# Editing a minibinder against an Anaerolineae protein

The target is a molybdenum cofactor oxidoreductase dimerisation domain-containing protein from an Anaerolineae bacterium.

Target sequence: MAPTSTIVYPEQGALLDDRFVLVWGLAQDGWGVDRVDVSLDGGMTWDAALLGDAARDLLDSLGVPGVPPDDVVWAIQLEAASFHLAIRSRATDLADNSEPLRAPVRATVAHVSYWLPLMLEQR

Starting 90-residue minibinder: MRSAEQVADNFMDNLYEEGFSEENRKVYLQMIIESPEADEILADEFGYNDDDIAEFKEIARKLLDASPGELPGYREELVALIEKVQARQQ

Predicted complex (target, then binder):
């Protein structure tokens, strides 16, 4: 039985105002969650998110409300390499089972100083 | 330096990127039209003068209301603007 992860933030279609993108969510598994990997580029590159207390500390420092107290929480801040994002999460449990990939959450970095030069320079 | 056609194609490709909603595309176009920061970027980084900025904003306004059949013509307007700006920088 594969683990699951859910992206709570950002929501589908979000316009983000910072190139340092917060991604956070929840994970679950009957064997316990070992890690959650996050991609901003549709699965070409991945970074390991903070889990549990470390994730909660990050979210608290950012003022994020409504974080469930009893779930496995994960969180990460990543610098975007593009303004169009295809965000995926992938949980792996302690039995080394990994979550199948799903359709990404699509979001964009809407800070004009970031995206306008990229649109005019083919970045 | 890229050709004006390459720059215009990149602009249009990003504006109409798969998965980029019509609603969000319009937000980006409105930022071009309304944001003083966009004016500063165009002038300081890309060499647009006041007339170029006004022309770019007019193209953005046309794109807000564009049907698919109008896009090639508006792309050509953008190419012509970029060519003019690039020619002054030689």
């Amino acid at each position: 039985m594969a683990p699951t992860s859910t992206i709570v933030y950002p929501e589908q279609g979000a316009l983000l105002d910072d190139r340092f993108v917060l991604v956070w969510g929840l994970a679950q598994d009957g064997w316990g969650v070992d890690r959650v990997d996050v991609s901003l580029d549709g699965g070409m590159t991945w970074d390991a998110a903070l889990l549990g207390d470390a994730a909660r500390d990050l979210l608290d420092s950012l003022g994020v409300p409504g974080v469930p107290p009893d779930d496995v929480v994960w969180a990460i801040q990543l610098e975007a390499a593009s303004f169009h994002l295809a965000i995926r999460s992938r949980a792996t449990d302690l039995a080394d089972n990994s979550e199948p990939l799903r359709a990404p959450v699509r979001a964009t970095v809407a800070h004009v100083s970031y995206w306008l030069p990229l649109m005019l320079e083919q970045r | 330096m890229r050709s004006a056609e390459q720059v215009a194609d990149n602009f249009m490709d990003n504006l109409y990127e798969e998965g980029f909603s019509e609603e969000n595309r319009k937000v980006y176009l409105q930022m071009i039209i309304e944001s003083p920061e966009a004016d500063e970027i165009l002038a300081d980084e890309f060499g647009y003068n006041d007339d170029d900025i006004a022309e770019f904003k007019e193209i953005a306004r046309k794109l807000l209301d564009a049907s698919p059949g109008e896009l090639p013509g508006y792309r050509e307007e953008l190419v012509a603007l970029i060519e003019k700006v690039q020619a002054r920088q030689q």

The target's site centres on a largely hydrophobic helical stretch from Val112 to Leu120, with Leu15, Phe83, His84, Thr108 and Gln122 around it. All structures and outcomes here are computed rather than measured, and may be mistaken.

Each variant edits the baseline, meaning the best binder so far, and is compared with it.

## Tyr28Phe, Leu42Asp and Phe46Trp

What do two aromatic swaps and a new acid do? By the model, binding becomes far less likely, with no reliable pose. Asp42 may put charge against target Leu116, but Tyr28's hydrogen-bonding hydroxyl also goes and position 46 grows, so the cause is unclear.

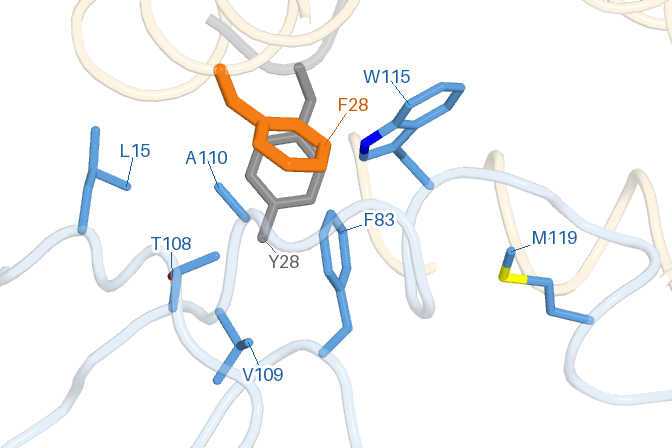
Tyr28Phe, old side chain gray and new orange, with target Phe83, Thr108 and Trp115 in blue. These views use one predicted model apiece and draw its polar contacts as dashes; the text follows the consensus of the predictions, so the two can differ.

## Val7Ile, Leu42Arg and Phe46Tyr

How about a positive charge with two conservative swaps? The model finds this variant far less likely to bind and cannot place it confidently. The original residues cover target Leu116, Pro117 and Leu120, a greasy surface that probably suits added polarity poorly.

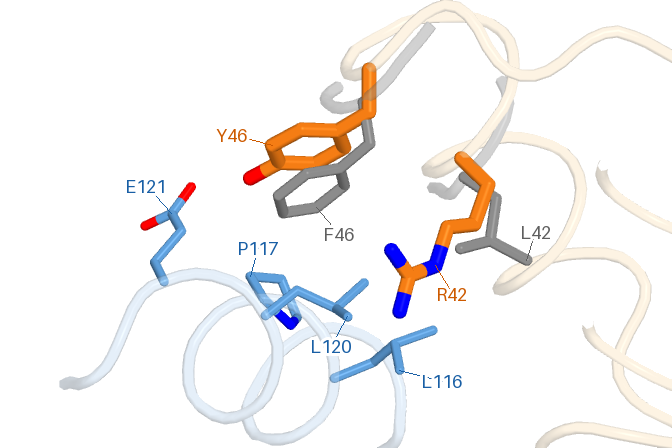
Phe46Tyr and Leu42Arg, overlaid on the baseline pose, with target Leu116, Pro117 and Leu120.

## Glu18Ile

Can a loop glutamate become hydrophobic? Predicted binding is less likely, and the pose uncertain. Glu18 only grazes target Arg106, so contacts explain little, though a longer-range charge attraction may be lost.

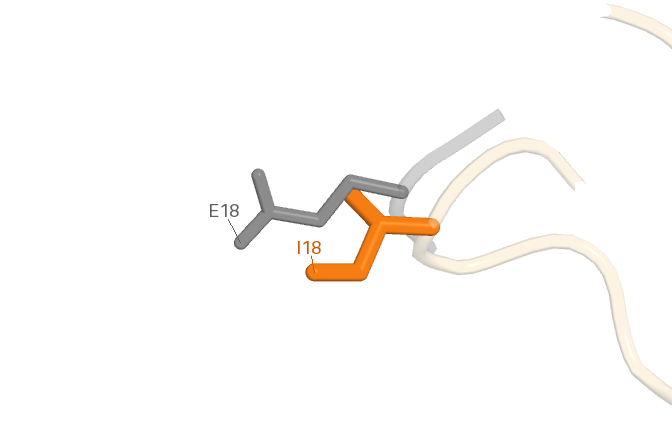
Glu18Ile, with no target residue close enough to draw.

## Asn10Glu, Asn14Ile and Tyr28Val

What if helices 1 and 2 change together? The variant is far less likely to bind, by the model, and has no dependable placement. Binder Asn10 hydrogen-bonds to the backbone of target Leu118 and Met119, and glutamate cannot donate such bonds. Valine probably also falls short of Tyr28's reach to target Phe83 and Trp115.

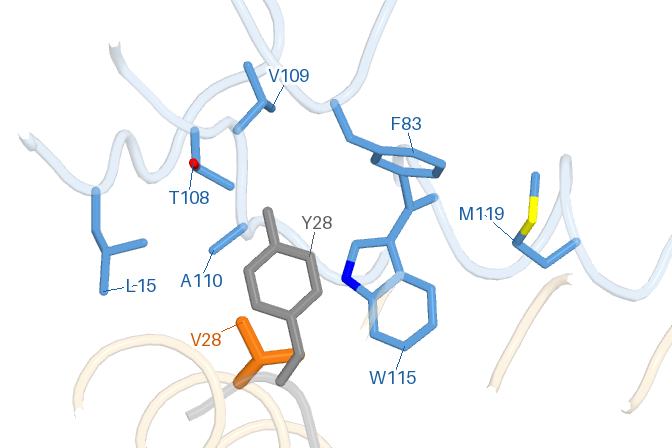
Tyr28Val with target Phe83, Ala110 and Trp115.

## Arg2Met, Ile41Ala and Phe56Gln

Do these scattered edits help? No, the model makes binding far less likely and leaves the pose unresolved. Ile41 rests on target Ser113, Leu116 and Pro117, and Phe56 on target Leu120. Shrinking one and making the other polar plausibly uncovers that helical stretch.

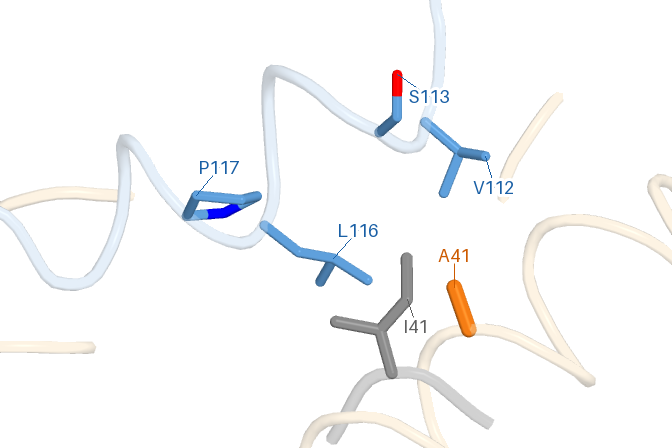
Ile41Ala with target Ser113, Leu116 and Pro117.

## Asn14Lys

Does lysine suit this helix 1 position? It leaves the design less likely to bind, by the model, without a trustworthy pose. Asn14 fits against target Phe83 and Met119, where a long, charged side chain may be awkward.

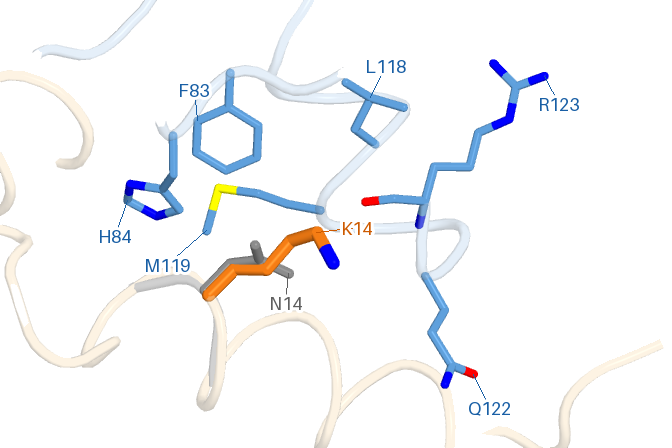
Asn14Lys, overlaid on the baseline pose, with target Phe83, His84 and Met119.

## Phe20Tyr

What does adding one hydroxyl do? Modelled binding becomes far less likely, and no clear pose emerges. Loop residue Phe20 lies against target His84 and Thr108, perhaps too snugly to accommodate an extra polar group.

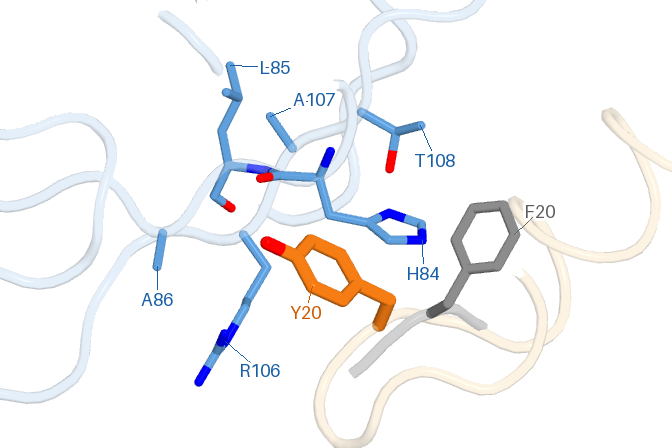
Phe20Tyr with target His84, Arg106 and Thr108.

## Phe11Tyr

And the same swap in helix 1? The model rates it less likely to bind. Tyr11 keeps its contacts with target Met119 and adds target Leu120. Elsewhere, however, binder Leu42 leaves target Leu116 and binder Tyr28 loses its hydrogen bond to target Thr108, suggesting a disturbed fit.

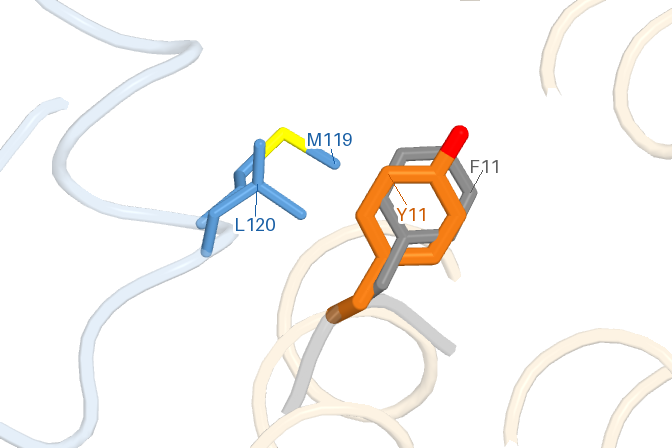
Phe11Tyr with target Met119 and Leu120.

## Asn14Val and Glu17Ala

Can small nonpolar residues replace these polar ones? Binding is less likely, by the model. Val14 still touches target Phe83 and Met119, but its backbone hydrogen bond to target His84 disappears, as does position 17's contact there. A looser hold on that strand may be the cost.

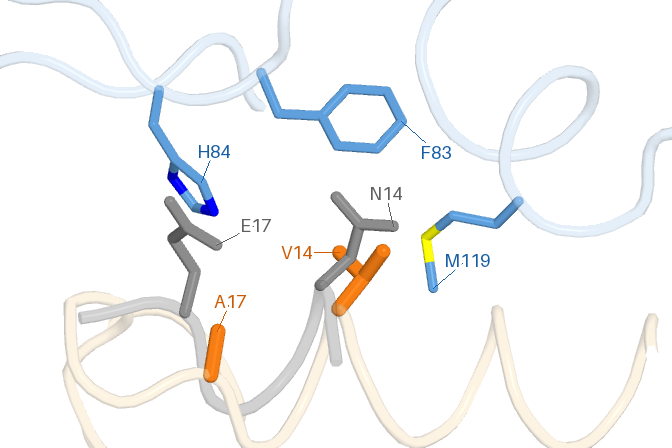
Asn14Val and Glu17Ala with target Phe83, His84 and Met119.

## Asn14Tyr and Ile32Leu

What about a new ring and a rebranched side chain? The prediction is far less likely binding, with no settled pose. Tyrosine may crowd target Phe83 and Met119, while leucine may alter Ile32's fit against target Trp115 and Leu116.

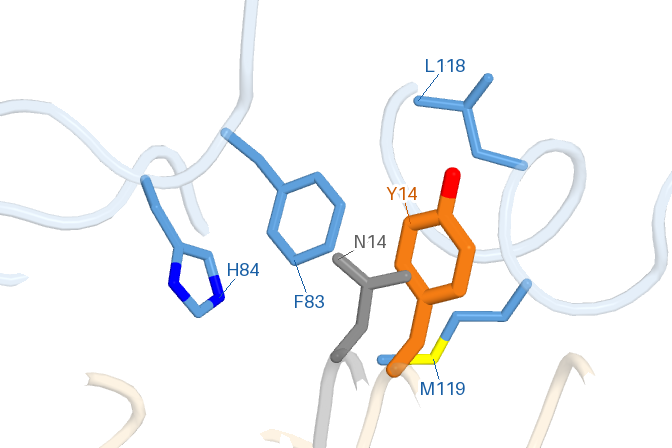
Asn14Tyr with target Phe83, His84 and Met119.

## Arg2Lys, Glu17Ile and Ser35Asp

How do three loop edits fare? This variant is more likely to bind, by the model, and becomes the baseline. Lys2 keeps arginine's contact with target Gln122, adds a backbone-to-backbone hydrogen bond there and reaches target Arg123. Ile17 offers target His84 a nonpolar surface in place of an acid, while Asp35, like serine, only brushes target Val112. No single edit can take the credit.

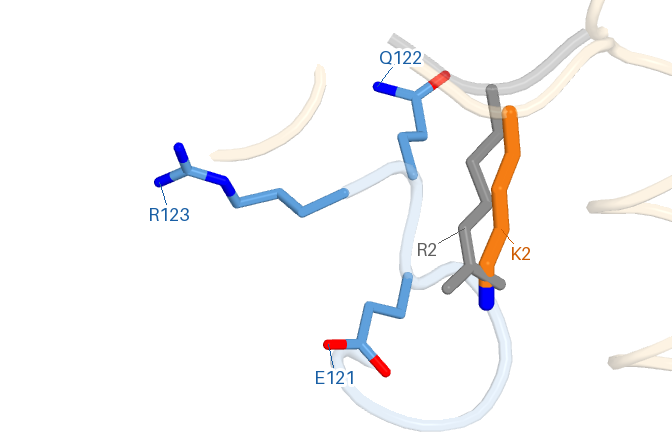
Arg2Lys with target Glu121, Gln122 and Arg123.

## Gly19Glu, Asn24Phe and Tyr48Trp

Is there room for larger residues at the edges? The model judges binding far less likely and finds no convincing pose. Phenylalanine cannot reproduce Asn24's hydrogen bond to the backbone of target Gly13. The other two positions hardly meet the target, although replacing glycine could strain its loop.

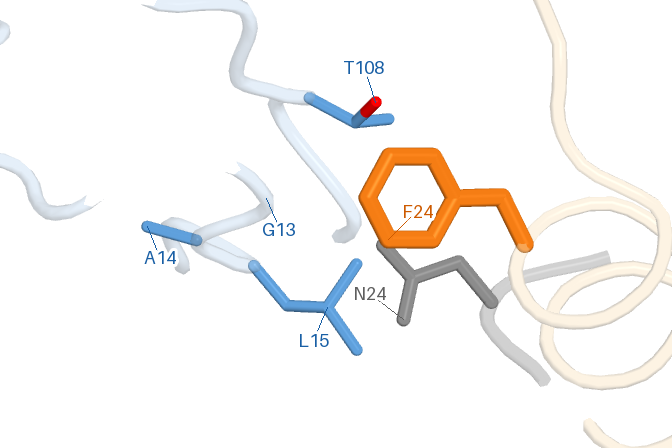
Asn24Phe with target Gly13 and Leu15.

## Ile32Met

Does an unbranched side chain suit helix 2? Yes, predicted binding is more likely, and Met32 joins the baseline. It keeps isoleucine's contact with target Trp115 and trades target Leu116 for Met119. Methionine's length and flexibility may fit this hydrophobic surface better.

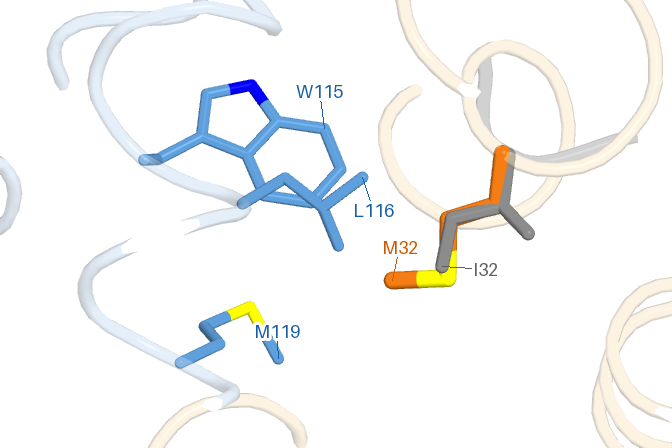
Ile32Met with target Trp115, Leu116 and Met119.

## Phe56His

Can helix 4 take a smaller, more polar ring? By the model, the variant is less likely to bind. Phe56 leans on target Leu120, whereas His56 makes no lasting target contact. Contacts regained elsewhere apparently fail to compensate.

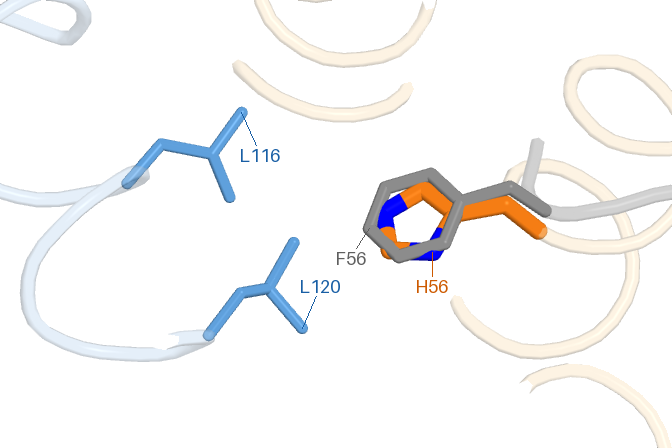
Phe56His with target Leu116 and Leu120.

## Tyr28Phe and Leu42Ile

What follows from removing a hydroxyl and moving a branch? The design becomes more likely to bind, by the model, and both edits are kept. Phe28 gives up the hydrogen bond to target Val109's backbone and the contact with target Met119, but stays against target Phe83, Thr108, Ala110 and Trp115. In helix 3, Ile42 settles onto target Leu116, which the baseline's leucine only skims.

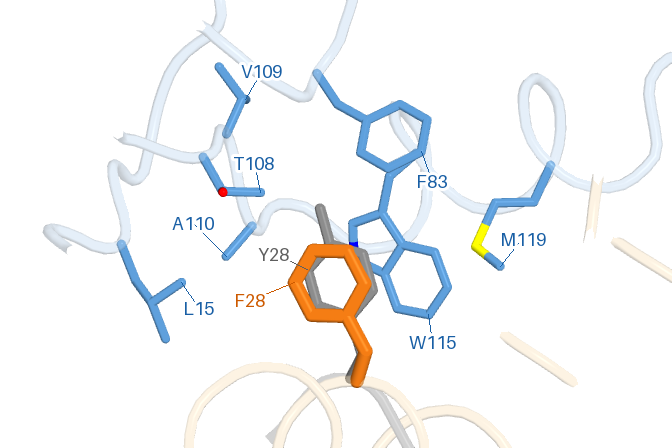
Tyr28Phe with target Phe83, Val109 and Trp115.

## Val7Ile, Ile17Ala and Phe28Met

What does reshaping three nonpolar residues do? It makes modelled binding far less likely. Positions 7 and 17 keep their partners, while Met28 loses target Thr108 and Ala110 and gains target Met119. The missing ring is a plausible cause, though it is not isolated.

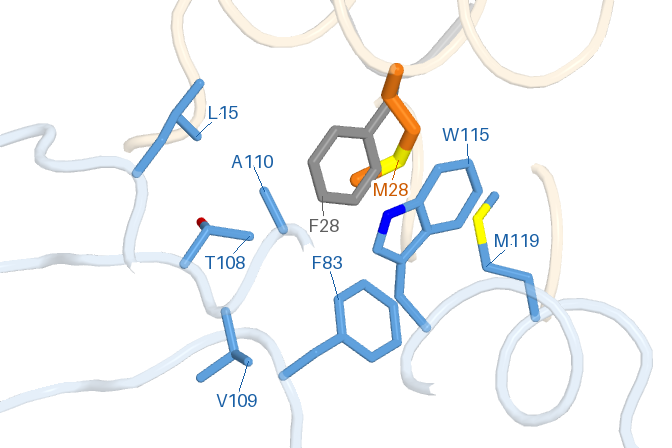
Phe28Met with target Thr108, Ala110 and Met119.

## Phe28Tyr

What if the hydroxyl alone returns? The model finds binding less likely, so Phe28 stays. Tyr28 regains target Met119 and the bond to target Val109's backbone, so lost contacts are not the explanation. Burying the hydroxyl may cost more than its hydrogen bond repays.

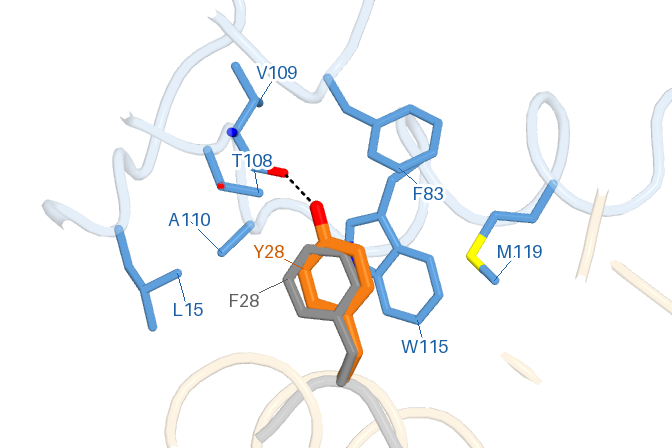
Phe28Tyr with target Val109, Trp115 and Met119.

## The final design

The best design carries Arg2Lys, Glu17Ile, Tyr28Phe, Ile32Met, Ser35Asp and Leu42Ile. By the model, it is far more likely to bind than the start, and its interface is confidently predicted.

Final sequence: MKSAEQVADNFMDNLYIEGFSEENRKVFLQMMIEDPEADEIIADEFGYNDDDIAEFKEIARKLLDASPGELPGYREELVALIEKVQARQQ

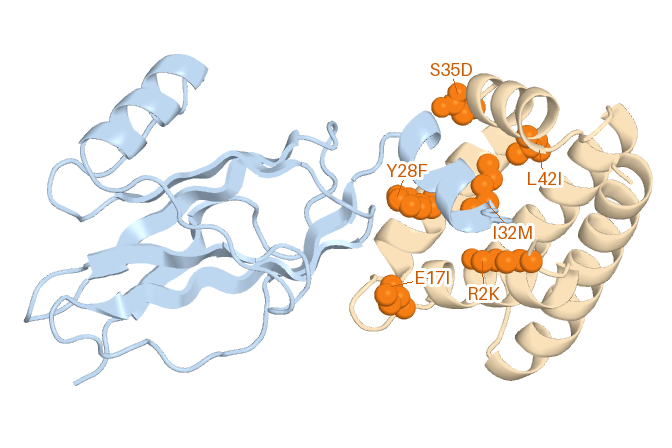
The final complex, target pale blue and binder pale orange, with side chains that differ from the start as orange spheres.

## What this target wants

The predictions favor hydrophobic cover for the target's helical stretch. Binder Phe28 and Met32 meet target Trp115, and each is supported by a single-edit comparison. Binder Ile41 and Ile42 cover target Leu116, while binder Phe11, Phe46 and Phe56 gather around target Leu120. Nearby, binder Ile17 and Phe20 lie against target His84.

The favored polar contacts largely involve the target's backbone, reached by the side chains of binder Asn10 and Asn24 and the backbones of Lys2 and Asn14. Every variant replacing one of these asparagines fares worse, though only Asn14 is edited alone.

The predictions disfavor tyrosine at binder positions 11, 20 and 28, and histidine at 56. Charge at 42 also looks unwelcome, on evidence from combined edits only. Where these rings meet the target, the model prefers plain phenylalanine, even when a hydroxyl offers another hydrogen bond.